# Fitting a nanobody to the helical surface of Uup

How can a binder grip helices whose small hydrophobic patches lie among charged and polar side chains? It must cover the patches while leaving polar groups a partner or access to water. This was the problem posed by the ABC transporter Uup C-terminal domain-containing protein from a Verrucomicrobiota bacterium.

Target: MDKSKATSARTALTAGSNGNDEDRVTAAPDRPVPGLREQKAQKRLEAETRNAVAKARREKEKRLHELEMKIAALEGQQKELAAALEDPTAYEPGGRATAINRDLSSLADDLARLTAEWENATALVAP

Starting nanobody: EVQLVESGGGLVRAGGSLRLSCAASLRSFNLDSVYMGWFRQDPGKEREFVAAIRWSTGVTSYPDSVKGRFTISKDNARNAVYLQMNNLKPEDTAVYYCAVIDLDSLRPPGSIYWGQGTQVTVSS

This is the structural model for those sequences.
Amino acid sequence: MDKSKATSARTALTAGSNGNDEDRVTAAPDRPVPGLREQKAQKRLEAETRNAVAKARREKEKRLHELEMKIAALEGQQKELAAALEDPTAYEPGGRATAINRDLSSLADDLARLTAEWENATALVAP
Amino acid sequence: EVQLVESGGGLVRAGGSLRLSCAASLRSFNLDSVYMGWFRQDPGKEREFVAAIRWSTGVTSYPDSVKGRFTISKDNARNAVYLQMNNLKPEDTAVYYCAVIDLDSLRPPGSIYWGQGTQVTVSS
């Protein structure tokens, strides 16, 4: 069972307003100094970069958690079907063993796809 | 496009029972690839799996924390699922969300559609 996931993933985070410096610097005192626009532009770009990184991290954590929720539900289905094959009546004429094995194969395929997506999402956005 | 309407939450004493309902518009789904289920969430925590049913087969699943106490069922005619919750405990207090999990091979794995949630509060 793959239980590893990003530590401290949390989906309920109250995001405040924008980042640090957003007061509207009076970008034009009446005589702007050369370079002041460049300094303000660099500050804005740095804030936008931090915000984008934080957003990407939150989106990654949300996606990983959703994949984990789906995997948990389907692993439960797999466990129930496997237990059903322990009942000898499943193998009698008219029993469900063939249908159960087909359903297990389909579940295995679905779980493999979800697990691969989970692994890819973890690998693409390493801390 | 997908509409999930939950009902049945409320306040109940420990040991009591509640039945949650969720009606869904499933017209746009390949029903052979659909699961419906219930998840729950405490404030500040991640949503956790509570129950699922595969629509085409009726096979159900539950985590150990609710197995034997909670039962998911479906009504094909109404496109609805129900969660019967018995022997409720204070730790079952949460917002409960109905969900549709669509595993159609034509879409990326990972699509969950959520209802708006219904509060369940279990007092000791």
């Amino acid at each position: 069972m793959d239980k590893s996931k990003a530590t401290s993933a949390r989906t309920a985070l109250t995001a405040g307003s924008n980042g640090n410096d957003e007061d509207r610097v009076t970008a034009a005192p009446d005589r702007p100094v050369p370079g002041l626009r460049e300094q303000k532009a660099q500050k804005r770009l740095e804030a936008e970069t931090r915000n984008a990184v934080a957003k990407a991290r939150r989106e990654k954590e949300k996606r990983l958690h959703e994949l984990e929720m789906k995997i948990a539900a389907l692993e439960g289905q797999q466990k129930e079907l496997a237990a059903a094959l322990e009942d000898p009546t499943a193998y009698e004429p008219g029993g469900r063993a063939t249908a159960i094995n087909r359903d297990l194969s389909s579940l295995a395929d679905d779980l493999a796809r979800l697990t691969a997506e989970w692994e890819n999402a973890t690998a693409l956005v390493a801390p | 496009e997908v509409q999930l309407v939950e009902s049945g939450g409320g306040l109940v004493r420990a040991g009591g029972s509640l039945r949650l309902s969720c009606a869904a518009s499933l017209r746009s789904f390949n029903l052979d690839s659909v699961y419906m289920g219930w998840f729950r969430q405490d404030p500040g925590k991640e949503r956790e799996f509570v129950a699922a049913i595969r629509w085409s087969t009726g096979v159900t699943s539950y985590p150990d924390s609710v197995k034997g106490r909670f039962t998911i069922s479906k009504d094909n005619a109404r496109n609805a699922v129900y969660l019967q919750m018995n022997n409720l405990k204070p730790e079952d207090t949460a917002v409960y969300y109905c969900a549709v999990i669509d595993l159609d091979s034509l879409r990326p794995p990972g699509s969950i559609y959520w209802g708006q949630g219904t509060q369940v509060t279990v007092s000791s």

All structures and changes in binding were computed, not measured. Each variant was made from the best design so far. Numbering runs sequentially along each chain, and residues belong to the nanobody unless labelled as the target's.

## Y35->I/V59->S/T60->S/S61->V

In CDR1, Y35 rested against target L74 and Q77. In CDR2, V59 and S61 hydrogen-bonded to target Q77, which T60 grazed. Modelled in complex, the variant seemed about equal as a binder and was not kept. It sat elsewhere, around target L45, so the tie did not show that these side chains were interchangeable.

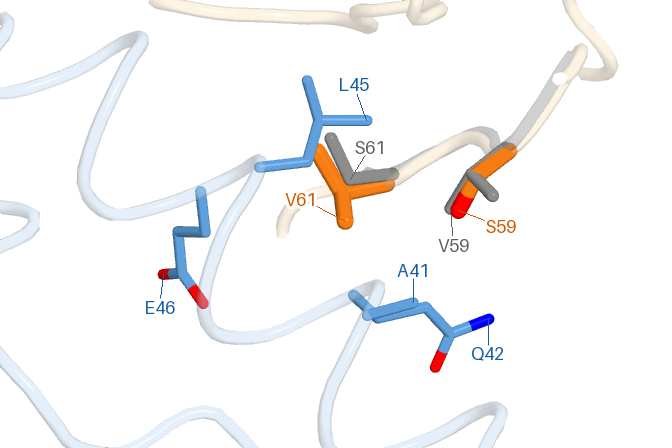
S61->V and V59->S near target Q42, L45 and E46, with the old binder overlaid on the new pose (old side chains gray, new orange, target blue). Only one of the repeated predictions is pictured each time, with dashes for its possible hydrogen bonds; the text counts only contacts that most of the models share.

## S105->R/S111->P

In CDR3, S105 had no steady contact, while the S111 backbone hydrogen-bonded to target K70. Predicted affinity was far lower than the start's. No reliable pose emerged to explain why.

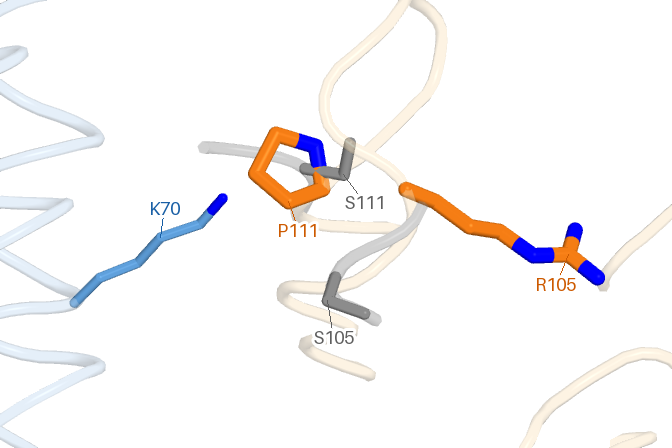
S111->P and S105->R overlaid on the earlier pose, with target K70.

## R107->S/S111->P

The same proline came with a mutation at CDR3's R107, which lacked a steady partner. The predicted binding outlook was positive, and both mutations were carried forward. S107 made no steady contact and P111 only brushed target E66, but the I112 backbone gained a hydrogen bond to that glutamate. Proline's opposite outcomes suggested that the accompanying mutation mattered, perhaps through loop charge.

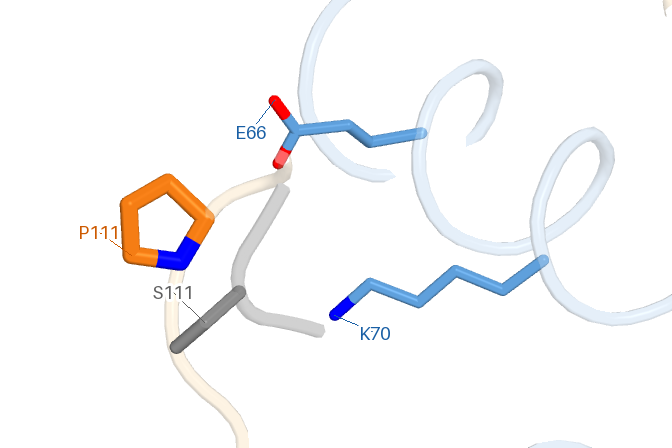
S111->P with target E66 and K70.

## Y35->R/V59->I/L103->G/P109->E

Y35 and CDR3's L103 shared target L74, V59 lay against target Q77 and L81, and P109 skimmed target K70 and E117. The modelled variant appeared to bind far more weakly and had no dependable pose. Stripping hydrophobic cover from target L74 may have contributed.

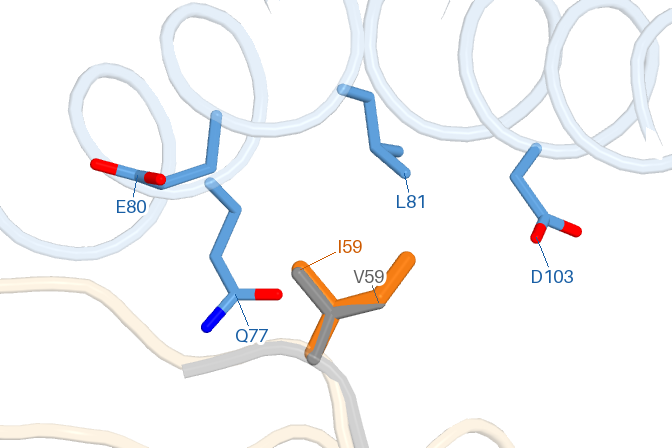
V59->I overlaid on the earlier pose, with target Q77, E80, L81 and D103.

## Y35->V/P109->N

Y35 covered target L74 and Q77, whereas P109 was peripheral. Computed affinity fell below that of the best design so far. The nanobody relocated, with V35 against target L45 and N109 unengaged. Valine may have been too short to replace the ring.

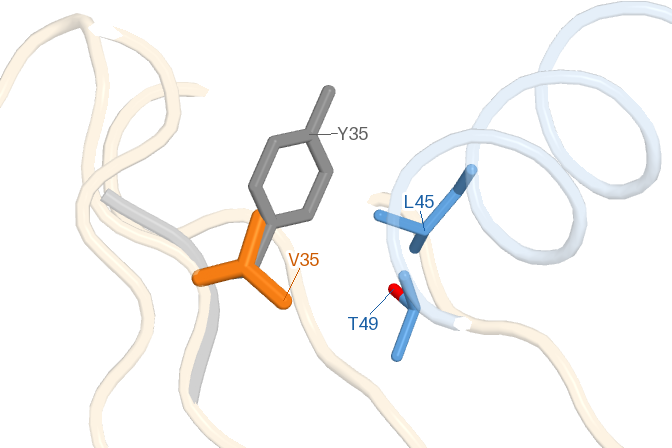
Y35->V near target L45 and T49, with the old binder overlaid on the new pose.

## Y35->F/T57->I/D104->S/S105->T

Y35, beside target Q77, gave up its hydroxyl. T57 had lightly touched target D103, and D104 and S105 target R113. The predicted outlook for binding was strongly negative, with no convincing pose. The hydroxyl may have mattered, but its effect was not isolated.

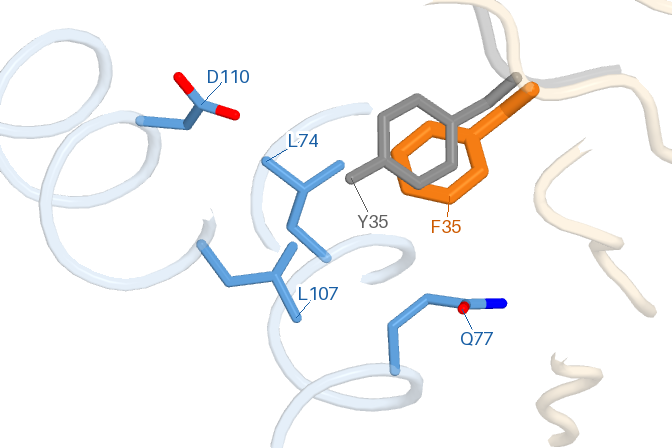
Y35->F with target L74, Q77, L107 and D110.

## I53->L/L103->F

CDR2's I53 grazed target Q77. L103 nestled against target L74, D110 and L114, its backbone bonding to target R113. In the model, this variant seemed a much weaker binder. F103 kept the packing partners but lost the hydrogen bond, and although L53 still grazed target Q77, A52 and S61 lost their bonds to it. Altered side-chain shapes may have nudged these polar groups out of alignment.

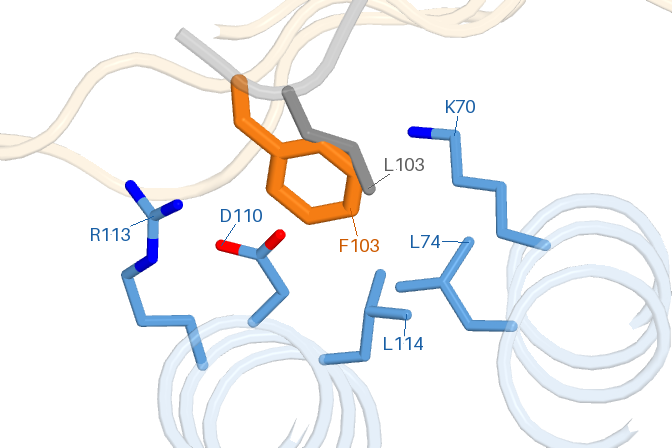
L103->F with target K70, L74, D110, R113 and L114.

## Y35->R/L103->I/S105->T/I112->P

Y35 and L103 covered target L74, S105 brushed target R113, and I112 lay along target E66, M69 and K70. Affinity was predicted to drop sharply, and the nanobody could not be placed reliably. Among several possible causes, proline cannot donate a backbone hydrogen bond, as I112 may have done to target E66.

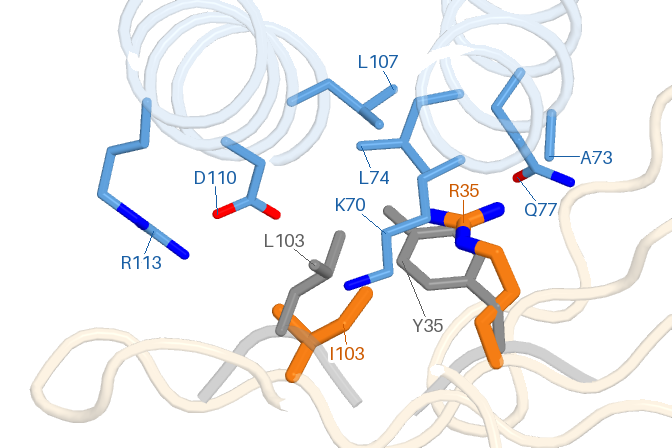
L103->I and Y35->R overlaid on the earlier pose, with target K70, L74, Q77, D110 and R113.

## A52->G/S61->N

In CDR2, the A52 backbone bonded to target Q77, and S61 to both target Q77 and the target A73 backbone. The computed binding outlook was negative. N61 preserved serine's bonds, but G52 disengaged. Y35 gained target A73, while framework F49 lost target A72 and L103 lost target D110 and L114, suggesting a shift across the interface.

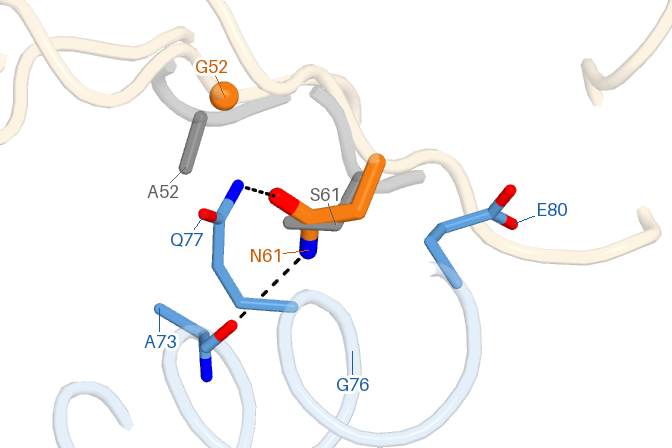
S61->N and A52->G with target A73, G76, Q77 and E80.

## Y35->D/T57->N/D104->S/L106->G

Of these residues, only Y35 was closely engaged, at target L74 and Q77. T57 and D104 made glancing contacts, and L106 had no steady one. The modelled variant looked far weaker as a binder and lacked a credible pose. Burying a carboxylate beside leucine would probably be costly.

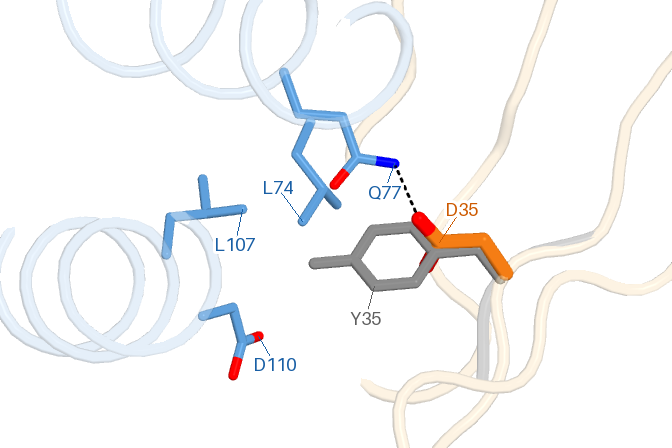
Y35->D with target L74, Q77, L107 and D110.

## Y35->N/T57->N/S105->P/P111->S

Y35 sat on target L74 and Q77, while T57, S105 and P111 skimmed target D103, R113 and E66, respectively. Expected affinity was lower than for the best design so far. In a different pose, N35 met target L45 and hydrogen-bonded to target E48 and T49, with the other new residues unengaged. Losing the ring may have loosened the original site.

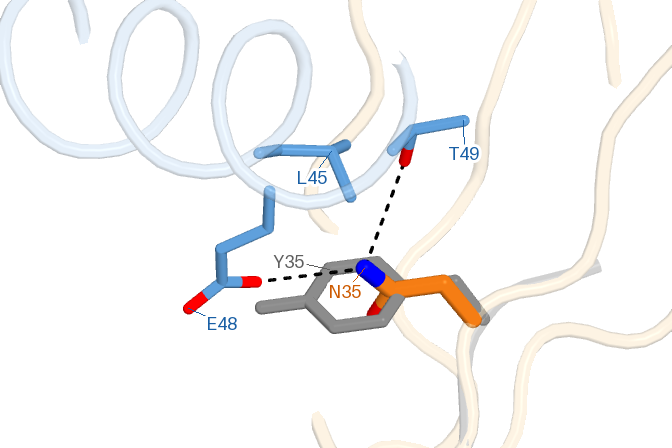
Y35->N near target L45, E48 and T49, with the old binder overlaid on the new pose.

## A52->L/I101->V

A52 held target Q77 through its backbone, and CDR3's I101 leaned on target K70. The binding forecast was unfavorable. V101 kept its contact, and L52 kept its bond while adding packing against target A73 and Q77. However, F49 lost target A72, and S61 its bond to target A73. Leucine's bulk may have displaced its neighbors.

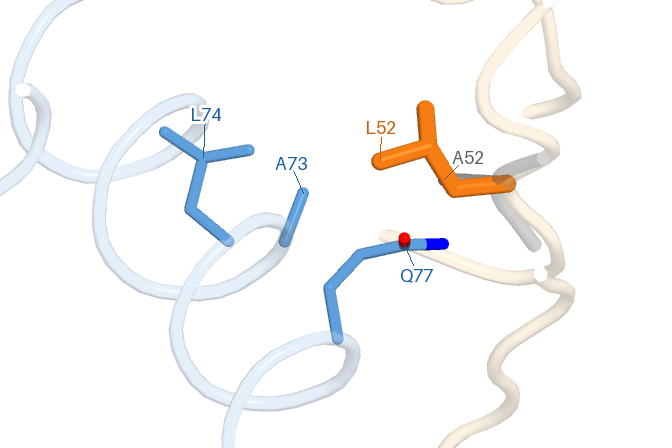
A52->L with target A73, L74 and Q77.

## M36->V/T60->A/I101->F/S105->R

CDR1's M36 had no steady contact, T60 grazed target Q77 and E80, I101 met target K70, and S105 brushed target R113. Modelled with the target, the variant appeared to be a stronger binder, and all four mutations were carried forward. F101 reached target L74 as well as K70, while contacts at the other three positions were unchanged. Broader hydrophobic cover was a plausible cause, though no variant isolated it.

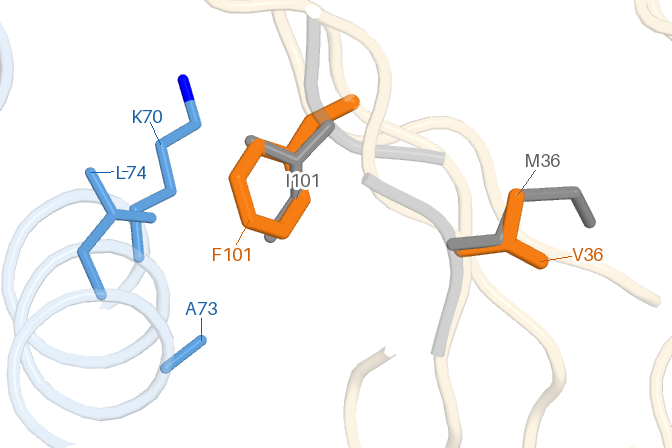
I101->F and M36->V with target K70, A73 and L74.

## V59->L/S61->A/D104->P/R105->K

V59 and S61 hydrogen-bonded to target Q77, while D104 and R105 lay at the fringe, by target R113. Predicted affinity was far below that of the new best design so far, with no trustworthy pose. Alanine lacks serine's bonding hydroxyl, and proline may also have distorted CDR3.

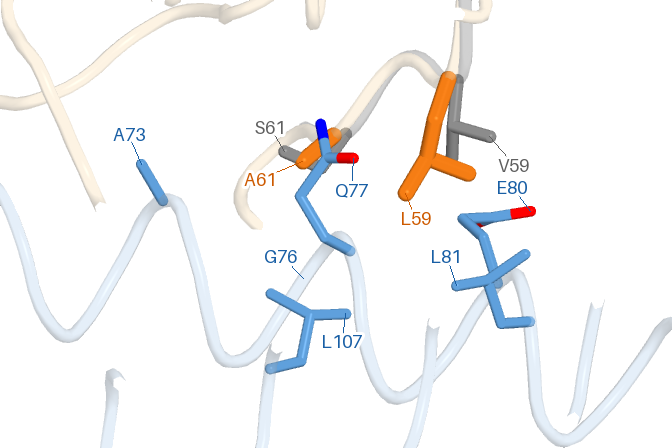
S61->A and V59->L overlaid on the earlier pose, with target A73, G76, Q77 and L81.

## T57->E/S61->A/F101->Y/D104->E

S61 bonded to target A73 and Q77, F101 covered target K70 and L74, and T57 and D104 were marginal. The computed outlook for binding was sharply negative, and placement was uncertain. Loss of the serine hydroxyl was again a suspect, as was adding a polar group to the ring at 101.

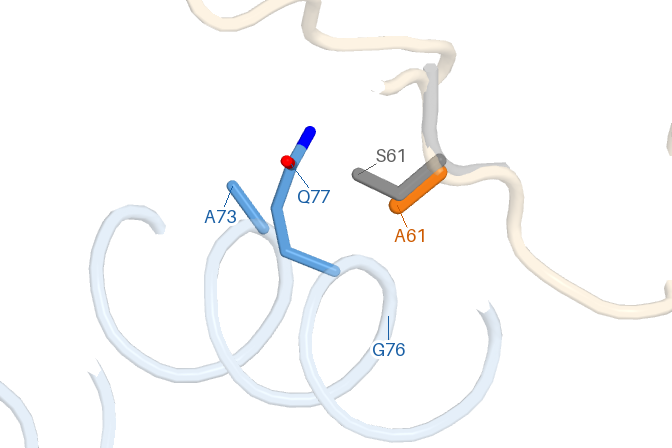
S61->A overlaid on the earlier pose, with target A73, G76 and Q77.

## Y35->D/A60->T/L103->Y/I112->R

Y35 and L103 flanked target L74, I112 covered target E66, M69 and K70, and A60 made only light contact. The variant was modelled as a far weaker binder, without a clear pose. Putting charges at two packing positions probably contributed.

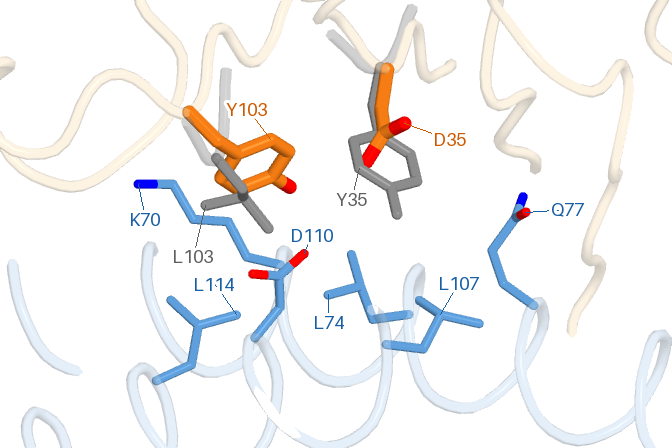
Y35->D and L103->Y overlaid on the earlier pose, with target L74, Q77, D110 and L114.

## A60->L/G110->R

A60 skimmed target Q77 and E80, and the backbone of CDR3's G110 bonded to target K70. Predicted affinity was about the same, and the variant was not kept. L60 remained peripheral and R110 retained the bond, presumably because it required no particular side chain.

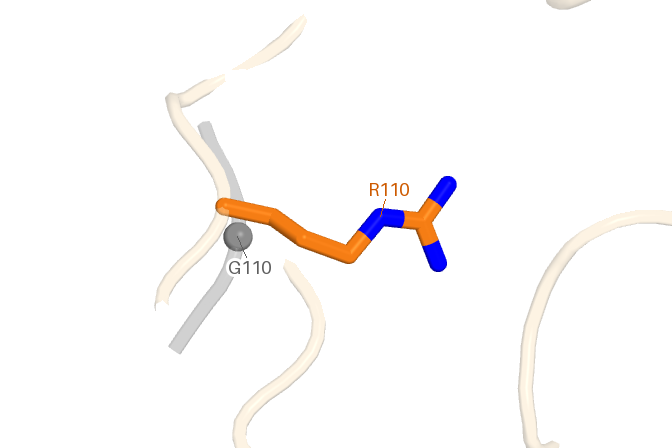
Close-up of G110->R.

## What this target wants from a binder

The best design overall carried M36->V/T60->A/I101->F/S105->R/R107->S/S111->P. It was predicted to bind far better than the start, with moderate confidence in its modelled interface.

Final nanobody: EVQLVESGGGLVRAGGSLRLSCAASLRSFNLDSVYVGWFRQDPGKEREFVAAIRWSTGVASYPDSVKGRFTISKDNARNAVYLQMNNLKPEDTAVYYCAVFDLDRLSPPGPIYWGQGTQVTVSS

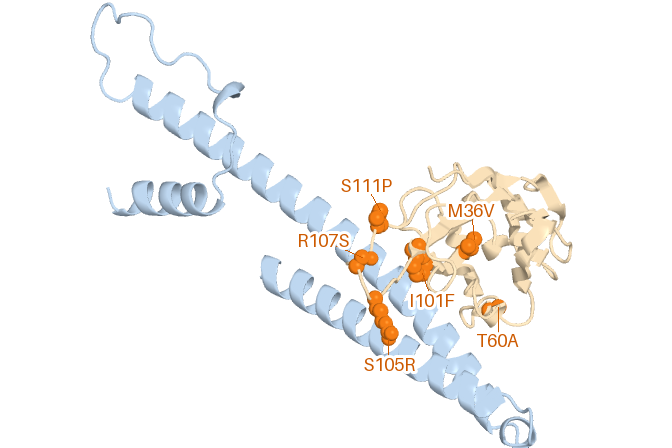
The final complex, with the target pale blue, the nanobody pale orange and side chains that differ from the start as orange spheres.

The predictions favored hydrophobic cover around target L74: tyrosine at 35, leucine at 103 and, less certainly, phenylalanine at 101. I112 and framework residues F39 and W114 covered target M69, and F49 covered target A72 and A73, although the framework was never varied.

Around target Q77, they favored small residues with well-placed hydrogen bonds: alanine at 52 and serine at 61, supported by the V59 backbone. CDR3 added backbone bonds to target K70 and R113, while positions 60 and 110 tolerated larger side chains.

Mutations always came in groups, so the warnings remain inferences. The predictions argued against replacing Y35, which always accompanied a moved or uncertain pose, and against removing the hydroxyl at 61, reshaping 52 or 103, or putting charge where hydrophobic side chains met the helices.